Engineer: The target is the molybdopterin synthase sulfur carrier subunit from a Euryarchaeota archaeon: MAEQNARVSVSVVAFGPLKDEIAQNQIVILDNNSTIEHLIRILKIEKWLDQGLTVALNGNRCELSSMLEDGDEVALLPPVSGG

The starting binder is a 126-residue nanobody: QVQLQESGGGLVQAGGSLRLSCAASGGTSSIEYLAWFRQAPGKAREFAAGILVSRPLTDYEDSVKGRFTISRDNAKNTMYLQMNSLKPEDTAVYYCAATLKGPVIVAGVEESYAYWGKGTQVTVSS

The two are predicted to dock like this:
């Protein structure tokens, strides 16, 4: 039986100047089938994509289309030259 | 409608401990995530700790990690915040907050929380 009521809970860690816009550590609860791109839009940080934001999913760089699973850890890494 | 009632606040010396309770009543089956926020004098209200209802997934603001422990008693619909090694900087009004199932929840964002308690004062003297 598919767990249609199950939602995904992901841990988000924000680095650098992102900490001025969102909490440094927080949990986000999303519908299943959510992607990294959905997470970024929910956090209202999509402007950082144009500025070179790097996203690590469970310690590995990932694509925006990457699917989120329950318990995933997402690190949001702005470019080093940006303050 | 969900109703949240905090208790356990008070005056305590630095280095001491307090345990806060948040009793939930009403339509509590709709709650997905529970959190404590705190508001220090002259500052914005901010996330301190949170816990997922369906399983023991917890999160803590960095300044309280290792000192505060959030827990929940499912049978009593009650959330607890054990606060150890208290510092004067922990002085604040502590609020219990709850989300509903359905909407996206961003645990550190007040807009995610549909229900709020009235708050309980914690004062830590040096």
């Amino acid at each position: 039986m598919a767990e249609q009521n199950a939602r995904v809970s992901v841990s988000v860690v924000a680095f650098g100047p992102l900490k001025d816009e969102i909490a440094q550590n927080q949990i986000v609860i999303l519908d299943n089938n959510s992607t990294i791109e959905h997470l970024i839009r929910i956090l209202k940080i999509e402007k950082w994509l144009d500025q070179g934001l790097t996203v690590a999913l469970n310690g590995n760089r990932c694509e925006l289309s990457s699917m989120l699973e329950d318990g995933d850890e997402v690190a949001l890494l702005p470019p080093v030259s940006g303050g | 409608q969900v109703q949240l009632q905090e208790s356990g606040g008070g005056l305590v010396q630095a280095g001491g401990s307090l345990r806060l309770s948040c009793a939930a009543s009403g339509g509590t089956s709709s709650i997905e995530y529970l959190a404590w926020f705190r508001q220090a004098p002259g500052k914005a209200r901010e996330f301190a700790a949170g816990i997922l209802v369906s399983r023991p997934l917890t999160d803590y603001e960095d300044s309280v990690k290792g000192r505060f422990t959030i827990s929940r008693d499912n049978a009593k619909n009650t959330m607890y915040l054990q606060m150890n090694s208290l510092k004067p900087e922990d002085t604040a009004v502590y609020y219990c907050a709850a989300t509903l199932k359905g909407p996206v929840i961003v645990a550190g964002v007040e807009e995610s929380y549909a229900y709020w308690g009235k708050g309980t004062q914690v004062t830590v003297s040096s």

How does it sit on the target?

Analyst: It has no reliably predicted position. Every structure and effect here is computed rather than measured, with outcomes resting on a model's assessment of the interface. Numbering runs sequentially along each chain, without an antibody scheme.

Engineer: Take V104I, in the binder's CDR3, where the valine has no established contacts. How does it rank against the starting design?

Analyst: Level with it in predicted binding. The slightly larger side chain leaves the placement uncertain, and the start remains the incumbent, our best design so far.

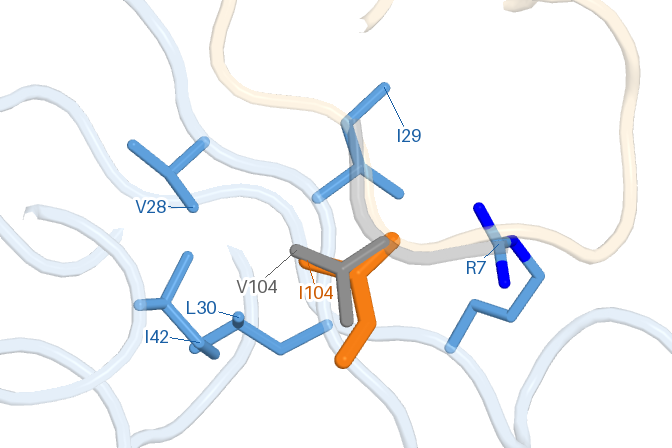
V104I is shown with target R7, V28, I29, L30 and I42, the old side chain gray, the new one orange and target residues blue. Here and below, any dashes link polar atoms that lie close in one sampled model; the description keeps to bonds found in a majority of the models.

Engineer: Say we put R55L and L57F into CDR2, again with no known partners. Gain, loss, or no real change?

Analyst: A predicted loss. Neither design docks convincingly, so contacts cannot explain it.

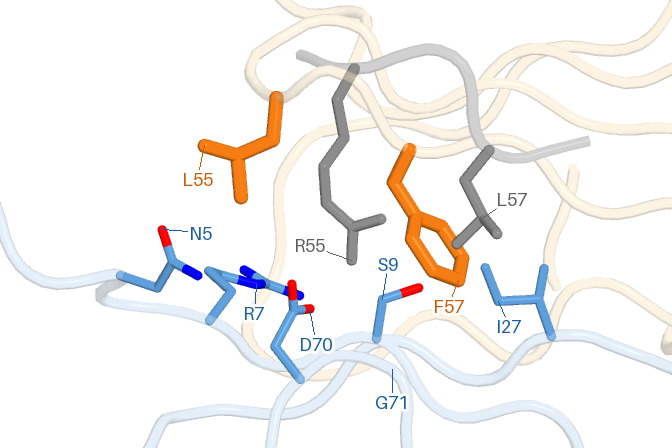
R55L and L57F are shown with target R7, S9, I27 and D70.

Engineer: Binder Y33 in CDR1 and A107 in CDR3 also lack defined contacts. Does the Y33F and A107S variant show enhanced affinity?

Analyst: Yes, predicted affinity is enhanced, and both replacements carry forward. A credible pose appears, with F33 against target I27 and I29. S107 rests on target I27, pairs with it backbone to backbone, and adds a side-chain hydrogen bond to that backbone. Removing a hydroxyl beside hydrophobic residues may help, as may adding one beside exposed backbone, but their effects cannot be separated.

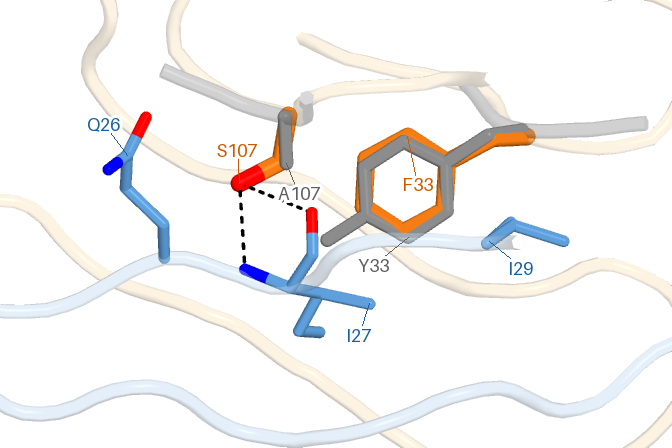
Y33F and A107S are shown with target Q26, I27 and I29.

Engineer: Binder L52 in CDR2 lies against target I29. Judge L52F: does binding drop?

Analyst: Yes, predicted binding drops sharply, and the pose becomes uncertain. A rigid ring is probably too bulky for the leucine's space.

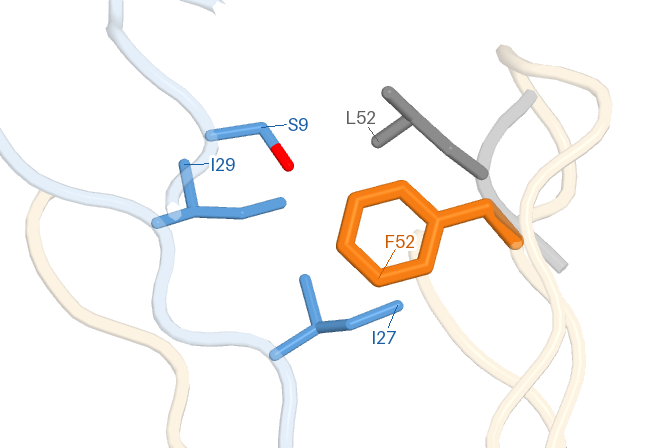
L52F is shown with target S9, I27 and I29.

Engineer: In CDR3, V106 contacts target Q26 and V28. Where does V106I rank?

Analyst: About level with the incumbent in the predictions, so valine stays. Isoleucine keeps target V28 and trades Q26 for I42, apparently an even exchange.

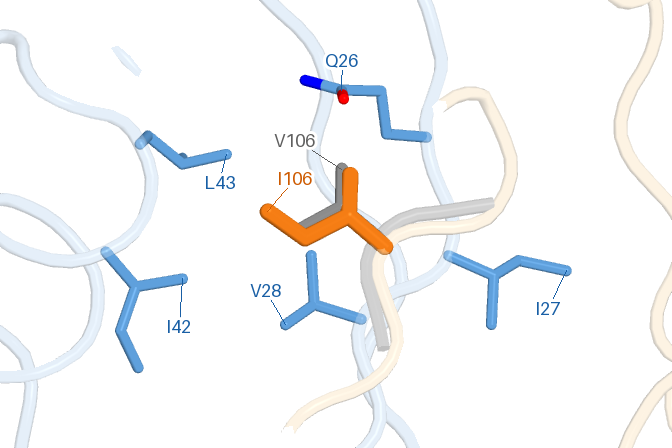
V106I is shown with target Q26, V28 and I42.

Engineer: Binder L57 touches target I27, while I105 in CDR3 lies on target I29 and hydrogen-bonds with it backbone to backbone. Do L57Y and I105F bring a gain, a loss, or neither?

Analyst: A large predicted loss, with no dependable pose. Either ring could crowd the target strand and disturb the backbone pairing.

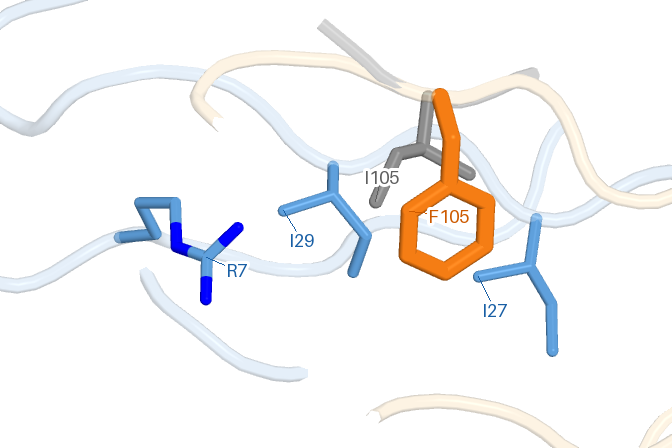
I105F is shown with target R7, I27 and I29.

Engineer: E32 in CDR1 forms a salt bridge with target R7 and touches I29. With binder L57 still on target I27, do E32W and L57W enhance affinity?

Analyst: No, computed affinity is greatly diminished, and the binder's placement is unresolved. Losing the charge pair, accommodating the tryptophans, or both may be responsible.

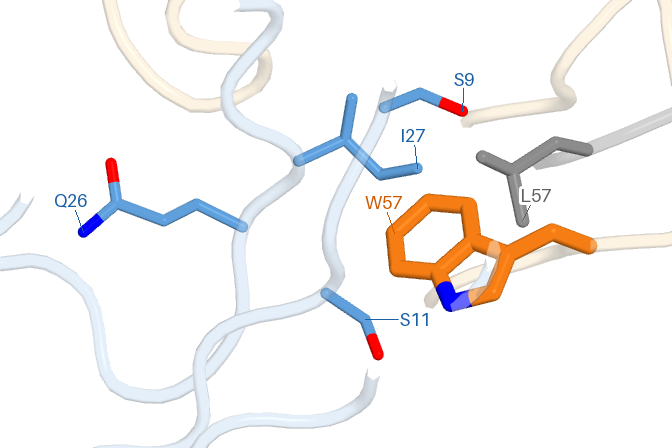
L57W is shown with target S9, S11, Q26 and I27.

Engineer: D59 in CDR2 meets target Q26 and I27, and binder S107 hydrogen-bonds to the latter's backbone. Does binding drop with D59E and S107Q?

Analyst: Yes, it is predicted to drop, and no clear pose remains. Both side chains lengthen, perhaps overshooting partners that shorter ones reach comfortably.

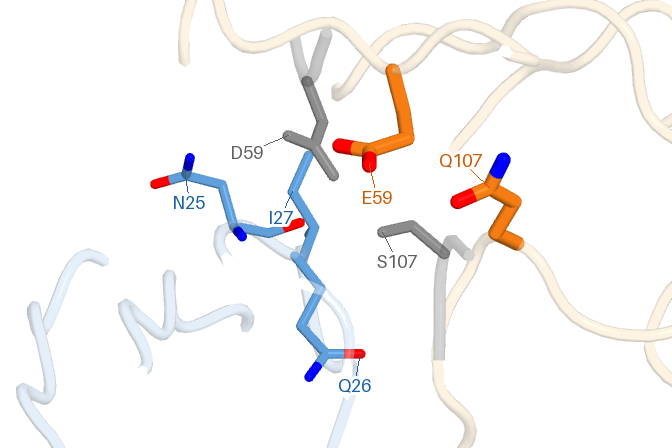
D59E and S107Q are shown with target N25, Q26 and I27.

Engineer: In CDR3, L100 has no persistent target contact, and G108 just grazes target Q26. How does the L100R and G108N variant rank?

Analyst: Above the incumbent in predicted binding, so both replacements join F33 and S107. R100 still has no regular partner, N108 brushes target A23, N25 and Q26, and binder L52 gains contact with target S9. The loop may settle more favorably, but these light contacts do not establish which replacement helps.

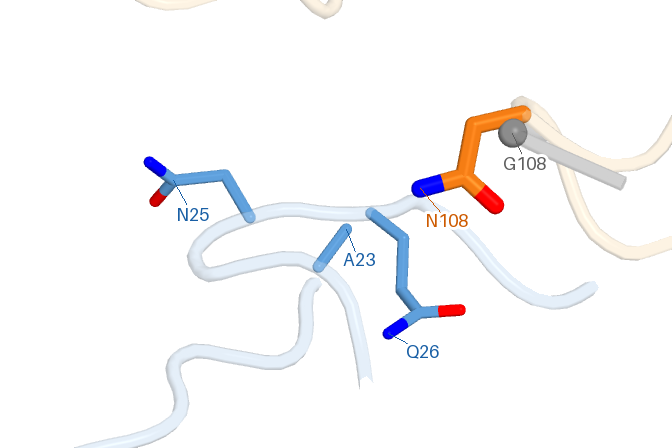
G108N is shown with target A23, N25 and Q26.

Engineer: Say we make L57F alone, replacing the binder leucine that rests on target I27. Gain, loss, or no real change?

Analyst: A large predicted loss, and the docking becomes unreliable. This isolates position 57, which seems to have little tolerance for a ring. That fits the earlier losses involving phenylalanine, tyrosine and tryptophan there, without clearing their companion replacements.

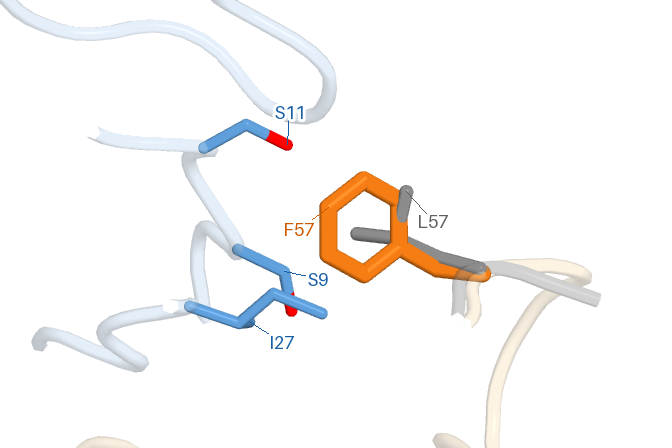
L57F is laid onto the earlier design's pose, with target S9, S11 and I27.

Engineer: Binder V104 now sits against target L30 and the helix residue I42. Does V104Y enhance affinity?

Analyst: Yes, predicted affinity is greatly enhanced, and this variant becomes the incumbent. Y104 keeps target I42 but loses L30, so the contacts alone do not explain the gain. A broad ring may cover the helix residue better. Isoleucine made no real difference here, though that was in a design without a settled pose.

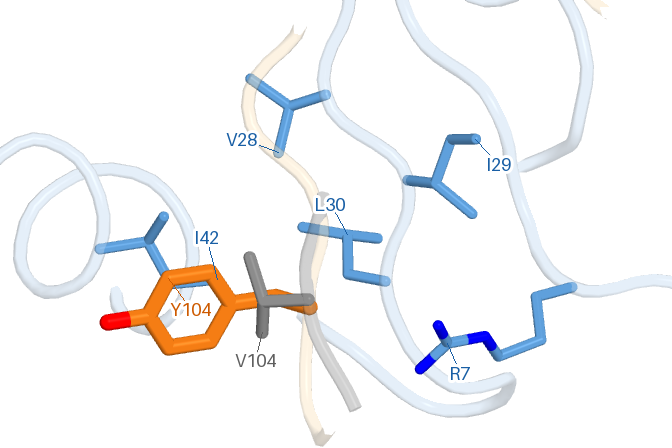
V104Y is shown with target V28, L30 and I42.

Engineer: Binder R55 hydrogen-bonds to the backbone of target S9 and forms a salt bridge with target D70. Binder I105 still pairs with target I29. Judge R55I with I105Y: does binding drop?

Analyst: Yes, steeply in the prediction, leaving no trustworthy pose. Isoleucine cannot supply the arginine's polar interactions, and tyrosine may crowd the paired strand. Either could account for it.

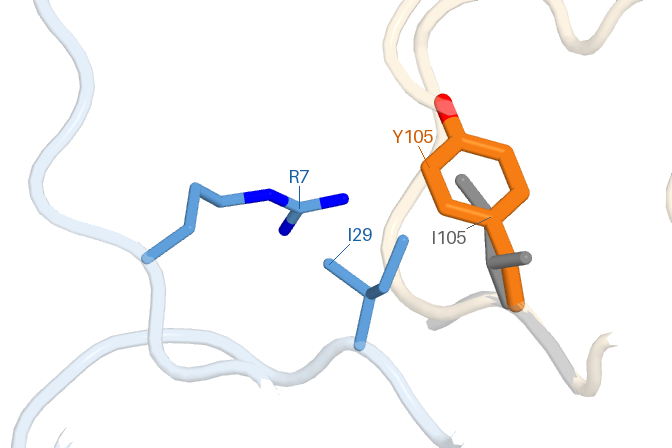
I105Y is shown with target R7 and I29.

Engineer: In CDR2, L52 contacts target S9 and I29, while T58 skims target I27. Where does L52M with T58P rank?

Analyst: Below the incumbent in modelled binding. M52 keeps only target S9, and P58 still skims I27. Binder R55 gains a hydrogen bond to target S9, but binder F33 loses target I29. Thinner packing around that isoleucine is a plausible cause, although proline might also strain the loop.

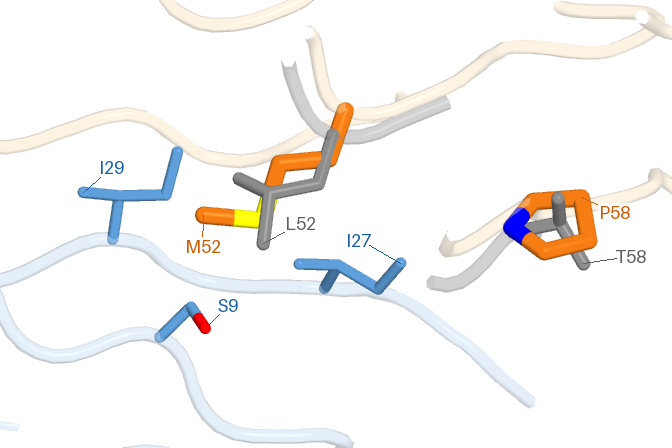
L52M and T58P are shown with target S9, I27 and I29.

Engineer: Binder F33 covers target I27 and I29, and the backbone of P103 in CDR3 hydrogen-bonds to target R7. Are F33W and P103M a gain, a loss, or neither?

Analyst: A large predicted loss. Both positions keep those contacts, and binder V106 gains target L43. However, binder E32 and L52 both lose target I29, and L52 also loses target S9. The larger ring may displace its neighbors, or removing proline may loosen CDR3.

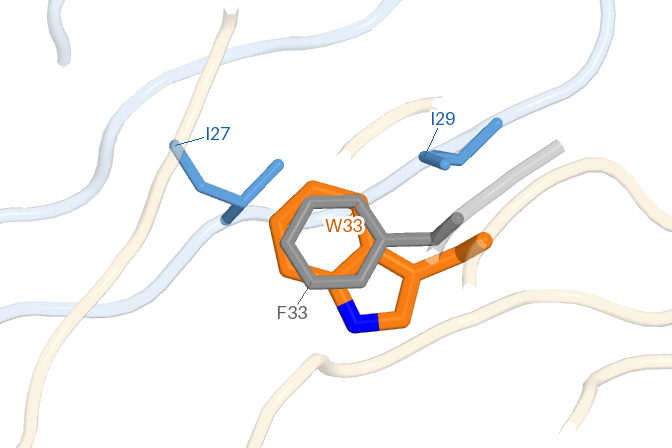
F33W is shown with target I27 and I29.

Engineer: Binder S107 hydrogen-bonds to target I27, and binder N108 lightly touches target A23, N25 and Q26. Do S107F and N108D enhance affinity?

Analyst: No, expected affinity is much diminished, and the pose is no longer well defined. Phenylalanine removes the bonding hydroxyl and adds bulk, a likely cost, though the new negative charge could contribute.

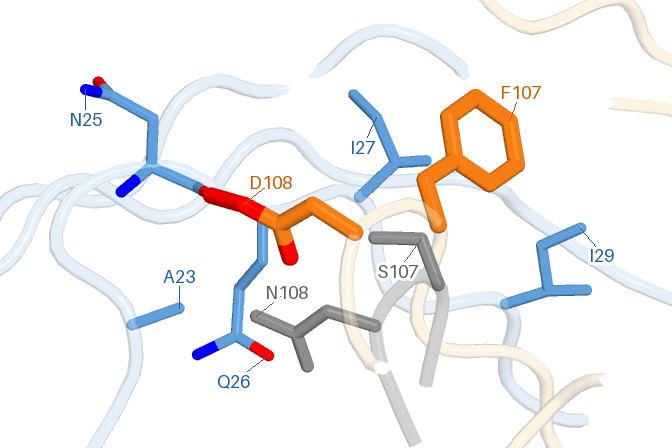
S107F and N108D are shown with target A23, N25, Q26 and I27.

Engineer: G102 in CDR3 hydrogen-bonds through its backbone to target R7. Does binding drop with G102D?

Analyst: Yes, predicted binding drops, so glycine stays. The hydrogen bond survives, leaving the loss unexplained by contacts. The loop may need a backbone shape that glycine adopts more easily.

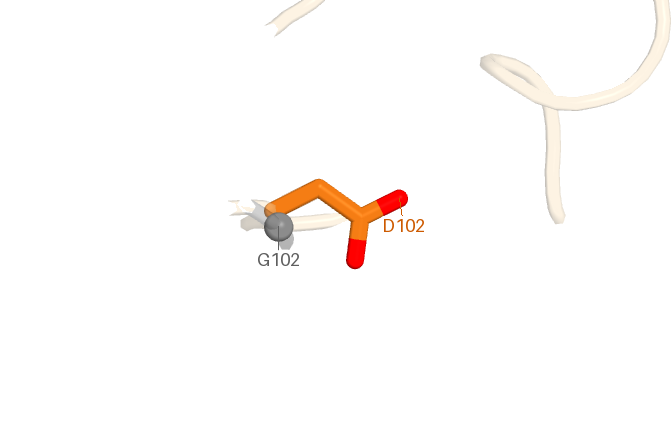
G102D is shown with no target residue close enough to draw.

Engineer: Which design is best overall?

Analyst: The one carrying Y33F, L100R, V104Y, A107S and G108N. It has a confidently modelled interface and far better predicted binding than the start.

Its sequence is: QVQLQESGGGLVQAGGSLRLSCAASGGTSSIEFLAWFRQAPGKAREFAAGILVSRPLTDYEDSVKGRFTISRDNAKNTMYLQMNSLKPEDTAVYYCAATRKGPYIVSNVEESYAYWGKGTQVTVSS

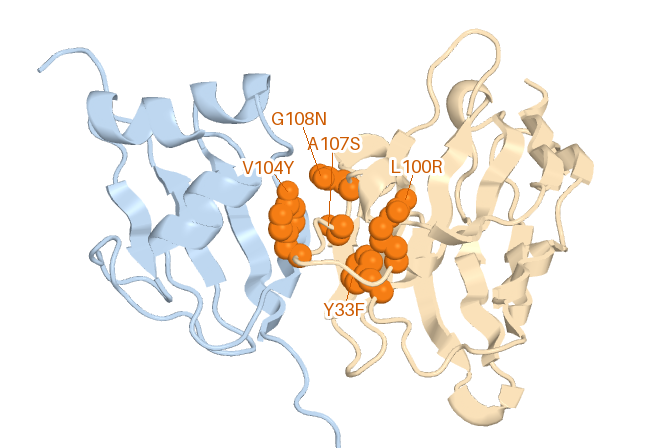
The final complex shows the target in pale blue and the binder in pale orange, with side chains changed from the start as orange spheres.

Engineer: What does this target want from a binder?

Analyst: The predictions favor backbone pairing with target I27 and I29, supplied by binder S107 and I105. Around that strand they favor closely fitted packing from binder F33, L52 and L57, with the short, acidic D59 alongside, and an aromatic Y104 against target I42.

The favored polar anchors are binder E32 and the backbones of G102 and P103 for target R7, and binder R55 for target D70 and the S9 backbone. Binder R100 and N108 are favored as a pair, despite little direct contact.

The predictions most clearly disfavor phenylalanine at binder positions 52 and 57, and aspartate at 102. Paired replacements also caution against rings at 105, bulk at 107, tryptophan at 33 and removing either salt bridge.